# Swapping side chains on a nanobody against holo-[acyl-carrier-protein] synthase

The target is holo-[acyl-carrier-protein] synthase from Bacilli: MIKGIGIDIIELSRVREIIARQSKFVERILTINEKSKFETLTEARKVEFLAGRFAAKEAFSKAMGTGIGKELSFLDIEIGTDGFGKPFIVKPGIQAHLSISHSREYAVAQVIIEE

The starting nanobody, numbered sequentially along its chain: QVQLVESGGGSVQAGGSLRLSCAASGNLSDFAVVGWFRQAPGKEREGVAALETDDGRTYYADSVKGRFTVSLDNAKNTVYLQMNSLKPEDTALYYCAAGLILYPEEILSPSRWNYWGQGTQVTVSA

Modelled complex:
């Protein structure tokens, strides 16, 4: 039974602008584990990674019905990759399905939460 | 969890001044933007003033520009709103707020702000 659905889309150009203007953006969005992966990437892939993780965490918060804020922060959500490179929600430990897609200009993420 | 607690509200006659303070339990420099919103009875919450934590750039609603000043004291982990030349139309419940991400085109819109205080009442009599 589906308990919640969330989707979010963001322009890669907006992410580039945010990074350039907000020096702490990465620290505000990524957990320590996610930042470790991020730091291994080329600059182009860094923007793609951030956009995907940002969209995924926004989508997760929408699926939860809370949004990002008092009850659920970006750092309360951690996304990892499995042995095939597929992204999934590591924490919180609820039954959630995640898909992230990119184009040249956009990242989109969808989250479905089951009971 | 970040908690925001406003103080300094009260009643004042038109032309007077008040200074609002907002103390935070978490480090305010961890947010991209801090600021103040207000809501008068029967009206939507509106942005009053915002400050970028990284470089101190400020933003003001046209209705308060030149009269209100937002500031941040990192040592005290407190954001302030100095309100001078108060008018009856400034009467509202004033909220401290913090945002994790800066959205310059929407900075005075409440939709992208993540943390909110309980509000402090400001009443300006004619």
């Amino acid at each position: 039974m589906i308990k919640g659905i969330g989707i979010d889309i963001i322009e890669l150009s907006r992410v580039r602008e945010i990074i350039a203007r907000q020096s702490k953006f990465v620290e505000r969005i990524l957990t320590i584990n996610e930042k470790s992966k991020f730091e291994t990437l080329t600059e182009a892939r860094k923007v793609e990674f951030l956009a995907g993780r940002f969209a995924a965490k926004e989508a997760f918060s929408k699926a939860m019905g809370t949004g990002i804020g008092k009850e659920l922060s970006f750092l309360d959500i951690e996304i990892g990759t499995d042995g095939f490179g597929k992204p999934f929600i590591v924490k919180p430990g609820i039954q959630a399905h995640l898909s992230i897609s990119h184009s040249r200009e956009y990242a989109v993420a969808q989250v479905i939460i089951e009971e | 969890q970040v908690q925001l607690v406003e103080s300094g509200g009260g009643s004042v006659q038109a032309g007077g001044s008040l200074r609002l303070s907002c103390a935070a339990s978490g480090n305010l420099s961890d947010f991209a933007v801090v600021g103040w919103f207000r809501q008068a009875p029967g009206k939507e919450r509106e942005g009053v003033a915002a400050l970028e934590t990284d470089d101190g750039r400020t933003y003001y609603a046209d209705s308060v520009k030149g009269r209100f000043t937002v500031s941040l004291d990192n040592a005290k982990n407190t954001v302030y709103l100095q309100m001078n030349s108060l008018k009856p139309e400034d009467t509202a419940l004033y909220y401290c707020a913090a945002g994790l991400i800066l959205y310059p085109e929407e900075i005075l819109s409440p939709s992208r702000w993540n943390y909110w205080g309980q509000g402090t009442q400001v009443t300006v009599s004619a």

Every structure and binding outcome here is predicted by computation rather than measured.

## Variant 1

With tyrosine in place of the binder's Arg57 and leucine in place of both Ile101 and Tyr115, predicted binding deteriorates sharply. In the baseline, the best design so far, Ile101 nestles against target Ile18, Phe25, Ile29 and Phe54, while Tyr115 hydrogen-bonds to the backbone of target Gly69. Leucine's side chain cannot make that bond, but the variant has no reliable pose to confirm a cause.

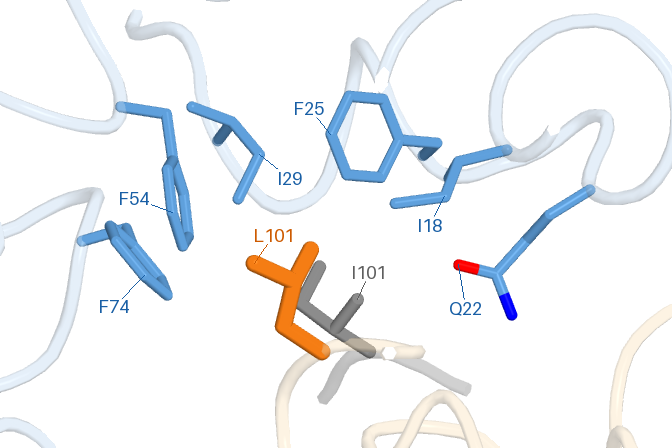
Leucine (orange) in place of Ile101 (gray), near target Ile18, Phe25, Ile29 and Phe54 (blue). Dashes in these pictures mark polar contacts in a single prediction; the text goes by what most predictions agree on, which may be fewer bonds.

## Variant 2

Isoleucine in place of Arg57, asparagine in place of Leu102 and glutamine in place of Tyr103 likely make a looser binder. Leu102 originally lies against target Gln22, and Tyr103 against target Arg14 and Phe54. Polar replacements may sacrifice that packing, though the new geometry is uncertain.

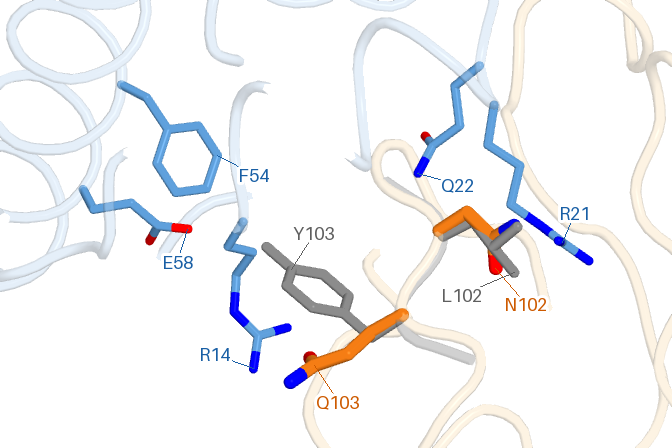
Asparagine and glutamine in place of Leu102 and Tyr103, overlaid on the baseline pose near target Arg14, Gln22 and Phe54.

## Variant 3

Isoleucine in place of Arg57 with aspartate in place of Asn114 weakens predicted binding. Asn114 hydrogen-bonds to the backbone of target Ile68, and aspartate lacks its donor group. The variant cannot be placed confidently, however, and removing Arg57 could also be responsible.

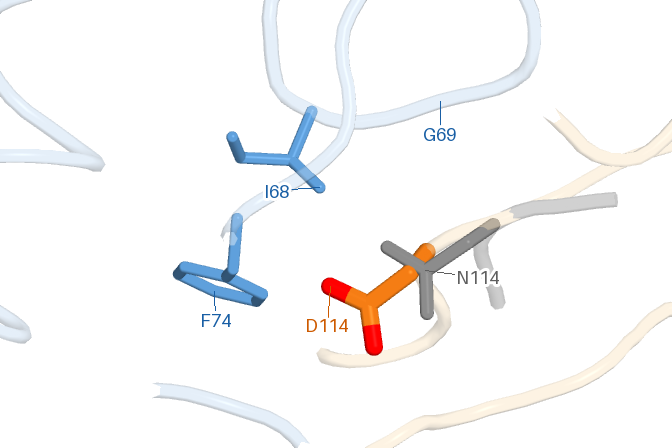
Aspartate in place of Asn114, near target Ile68, Gly69 and Phe74.

## Variant 4

With asparagine in place of Asp54 and threonine in place of Ile101, modelled binding remains comparable. Asn54 gains a hydrogen bond to the backbone of target Arg21, while binder Tyr59 loses its bond to that residue. The smaller Thr101 keeps target Phe25 and Phe54 but releases Ile18 and Ile29. Gains and losses may cancel.

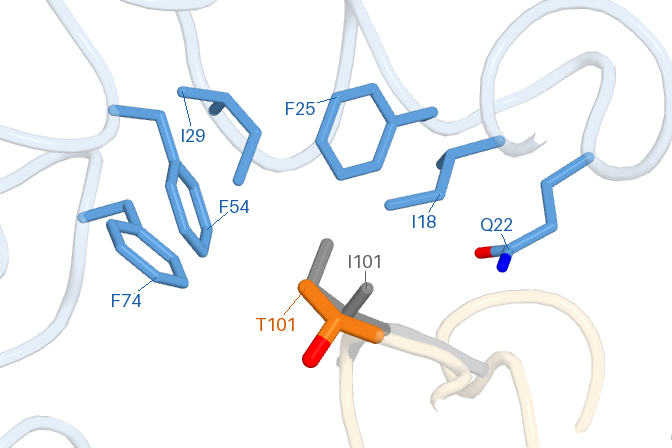
Threonine in place of Ile101, near target Ile18, Phe25, Ile29 and Phe54.

## Variant 5

Tryptophan in place of Ser29, isoleucine in place of Pro104 and alanine in place of Arg112 likely leave the binder neither tighter nor looser. Position 29 loses backbone hydrogen bonds to target Lys24 and Arg28. Perhaps in compensation, Ile104 meets target Arg21 and binder Asp54 forms a salt bridge with target Arg28. The starting design remains the baseline.

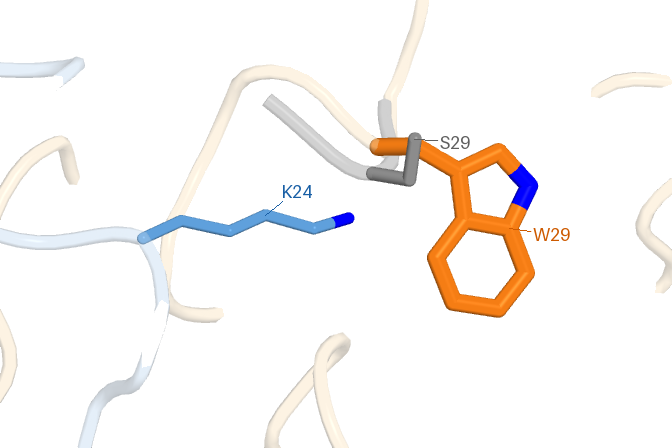
Tryptophan in place of Ser29, beside target Lys24.

## Variant 6

Serine in place of Ala32 improves predicted binding. This CDR1 alanine only grazes the target, whereas serine rests against target Phe25. In CDR2, Glu52 and Thr53 gain hydrogen bonds to target Gln22 and Arg28 respectively, although other contacts fade, including binder Ile101's packing against Phe25. The added hydroxyl may resettle the loops. Ser32 joins the baseline.

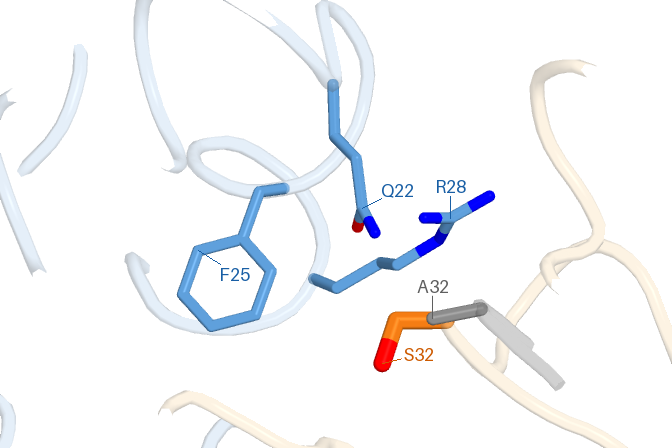
Serine in place of Ala32, near target Gln22, Phe25 and Arg28.

## Variant 7

With phenylalanine in place of Ile101, computed binding deteriorates. This CDR3 isoleucine now only brushes the target, while the ring reaches target Ile10, Ile18, Phe25 and Phe54. Yet binder Ser32, Leu100 and Leu102 each lose packing, suggesting that the extra bulk displaces useful neighbours.

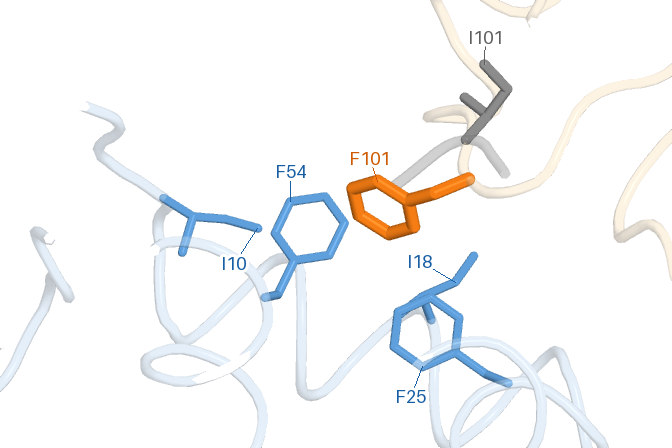
Phenylalanine in place of Ile101, among target Ile10, Ile18, Phe25 and Phe54.

## Variant 8

Aspartate in place of Glu52 likely makes a looser binder. Both acids form a salt bridge with target Arg21 and a hydrogen bond with Gln22. The shorter one may pull the loops out of position to do so: binder Ser32 leaves target Phe25, and Thr53 loses its bond to target Arg28.

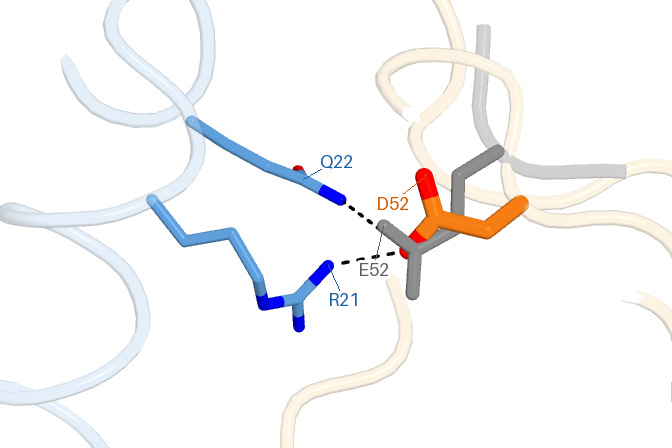
Aspartate in place of Glu52, beside target Arg21 and Gln22.

## Variant 9

Tyrosine in place of Asp30 with proline in place of Leu102 weakens predicted binding. Tyr30 gains contact with target Arg28 and Leu75. However, the baseline's Leu102 now spans target Ile10, Arg14, Val15, Ile18, Phe25 and Phe54, and proline here retains only Phe54. Uncovering this largely hydrophobic patch may outweigh the gain.

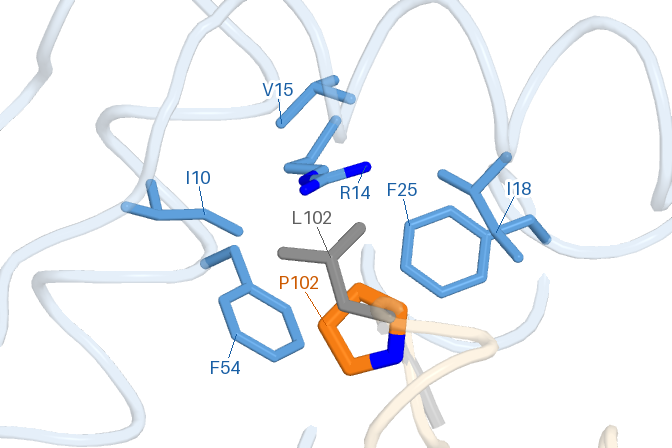
Proline in place of Leu102, near target Ile10, Ile18, Phe25 and Phe54.

## Variant 10

With tyrosine in place of Phe31 and histidine in place of both Asp54 and Tyr115, modelled binding deteriorates greatly. Histidine cannot reproduce Asp54's salt bridge with target Arg28, and may cover target Gly69 and Lys70 less well than Tyr115. Without a trustworthy pose, these explanations remain tentative.

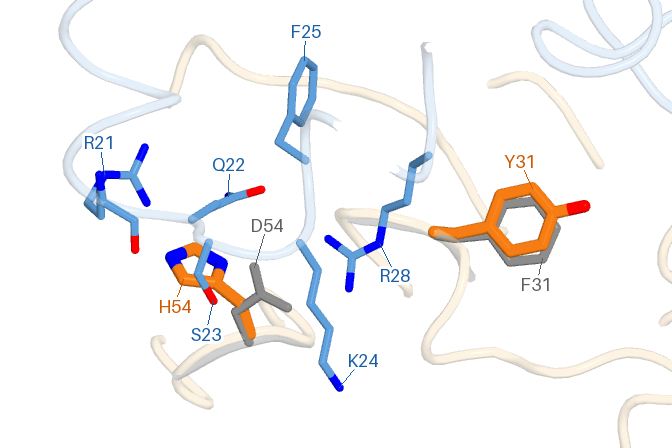
Histidine and tyrosine in place of Asp54 and Phe31, overlaid on the baseline pose near target Gln22 and Arg28.

## Variant 11

Tyrosine in place of Asp30 and phenylalanine in place of Tyr103 are predicted to loosen binding. Tyr30 again reaches target Arg28 and Leu75. Lacking the hydroxyl, Phe103 keeps target Arg14 but loses the hydrogen bond to target Glu11's backbone. That may contribute, although contacts shift across all three loops.

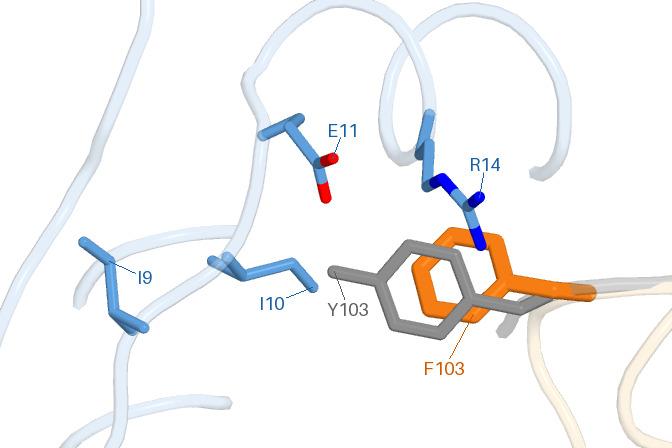
Phenylalanine in place of Tyr103, near target Glu11 and Arg14.

## Variant 12

Asparagine in place of Asp54, alanine in place of Leu102 and leucine in place of Asn114 severely weaken predicted binding. The swaps remove the charge paired with target Arg28, most of the side chain covering the hydrophobic patch, and the amide bonded to target Ile68. No dependable pose emerges, and their effects cannot be separated.

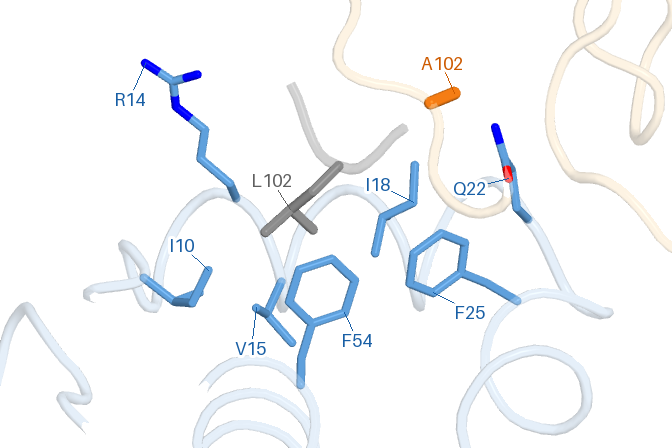
Alanine in place of Leu102, overlaid on the baseline pose near target Ile18, Phe25 and Phe54.

## Variant 13

With glutamate in place of Asp55 and proline in place of Leu102, computed binding deteriorates steeply. Asp55 only skims target Arg21, so losing leucine's broad packing is a tempting explanation. The new pose is unresolved, though, and glutamate may share responsibility.

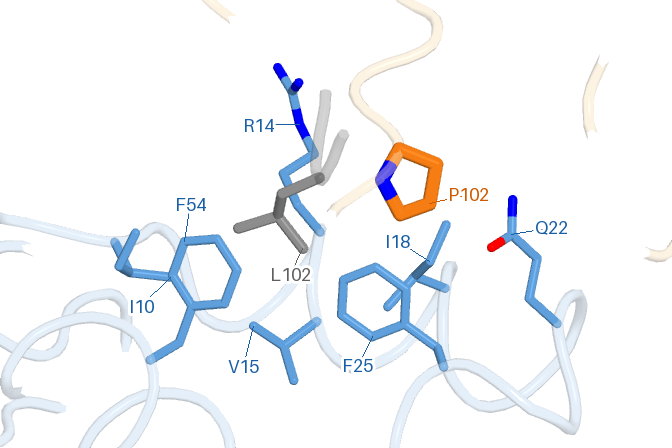
Proline in place of Leu102, overlaid on the baseline pose near target Ile10, Ile18 and Phe54.

## Variant 14

Isoleucine in place of Leu100, proline in place of Leu102 and tryptophan in place of Asn114 likely make a tighter binder. Ile100 keeps target Arg28 and Phe74 but releases Ile29. Pro102 holds target Ile18, Phe25 and Phe54, and its backbone hydrogen-bonds to target Gln22. Trp114 gives up asparagine's hydrogen bond but extends its packing beyond target Ile68 and Gly69 to Lys70, Ser73 and Phe74.

Since proline accompanies losses in variants 9 and 13, the broad indole ring plausibly drives the gain, but no variant isolates it. All three CDR3 swaps join the baseline.

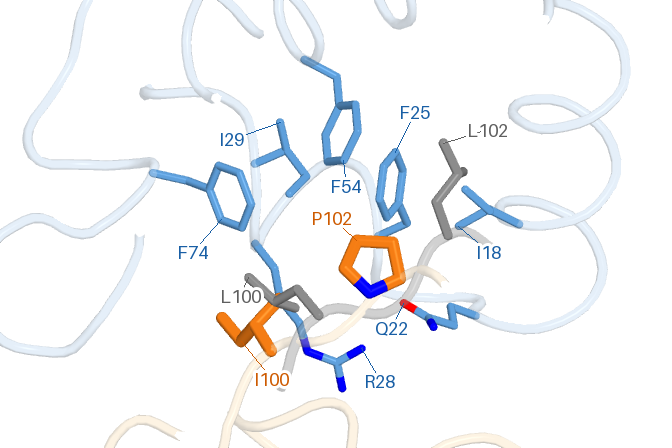
Proline and isoleucine in place of Leu102 and Leu100, near target Phe25, Arg28, Phe54 and Phe74.

## Variant 15

Aspartate in place of Ser29 has no appreciable effect on predicted binding. A hydrogen bond to target Lys24 becomes a salt bridge, and the backbone bond to target Arg28 persists. Pairing charges may barely repay the cost of shedding their water. The baseline is unchanged.

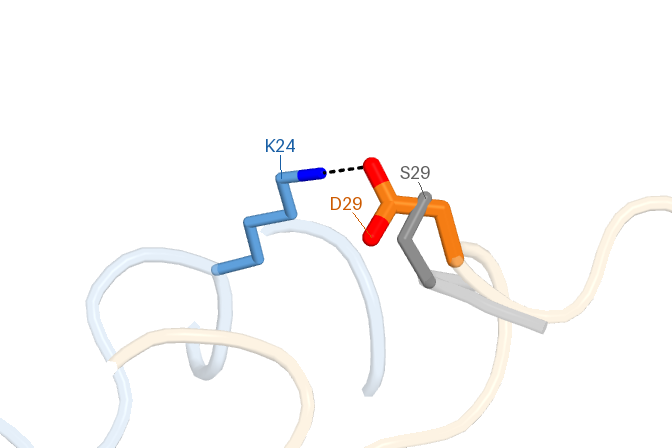
Aspartate in place of Ser29, beside target Lys24.

## Variant 16

With aspartate in place of Ser29 and tyrosine in place of Asp30, predicted binding improves. Asp29 again pairs with target Lys24, while Tyr30 keeps the backbone bond to target Arg28 and adds packing against Leu75. Comparison with variant 15 points to tyrosine, though variants 9 and 11 suggest its benefit depends on the surrounding swaps. Both are kept.

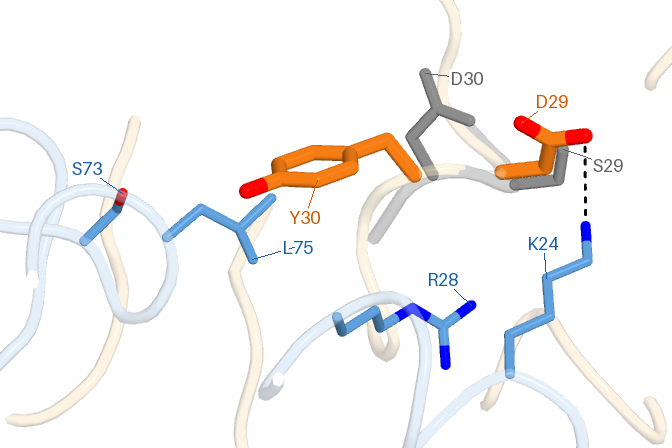
Aspartate and tyrosine in place of Ser29 and Asp30, near target Lys24, Arg28 and Leu75.

## What the target favors

The best design carries Asp29, Tyr30, Ser32, Ile100, Pro102 and Trp114: QVQLVESGGGSVQAGGSLRLSCAASGNLDYFSVVGWFRQAPGKEREGVAALETDDGRTYYADSVKGRFTVSLDNAKNTVYLQMNSLKPEDTALYYCAAGIIPYPEEILSPSRWWYWGQGTQVTVSA

It is predicted to bind far better than the start, with moderate confidence in the modelled interface.

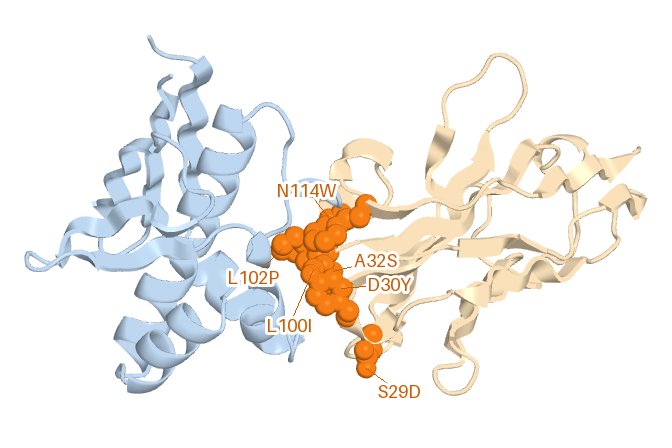
The final complex, with the target pale blue, the binder pale orange and changed side chains as orange spheres.

The predictions favor a CDR3 that covers two hydrophobic regions. Binder Pro102 and Tyr103 occupy the patch around target Ile18, Phe25 and Phe54, while aliphatic Ile100 and aromatic Trp114 meet target Phe74. In CDR1, they favor a small serine at 32 and, in this setting, a tyrosine at 30 reaching target Leu75.

Around this packing, binder acids at 52, 54 and 105 pair with target Arg21, Arg28 and Arg14 respectively, with glutamate preferred to aspartate at 52.

The predictions discourage phenylalanine at 101 and, less certainly because the swaps come in groups, alanine or asparagine at 102 and replacing Arg57, Tyr103 or Tyr115. A new contact or salt bridge alone does not ensure a predicted gain, so judge each swap by what its neighbours keep as well.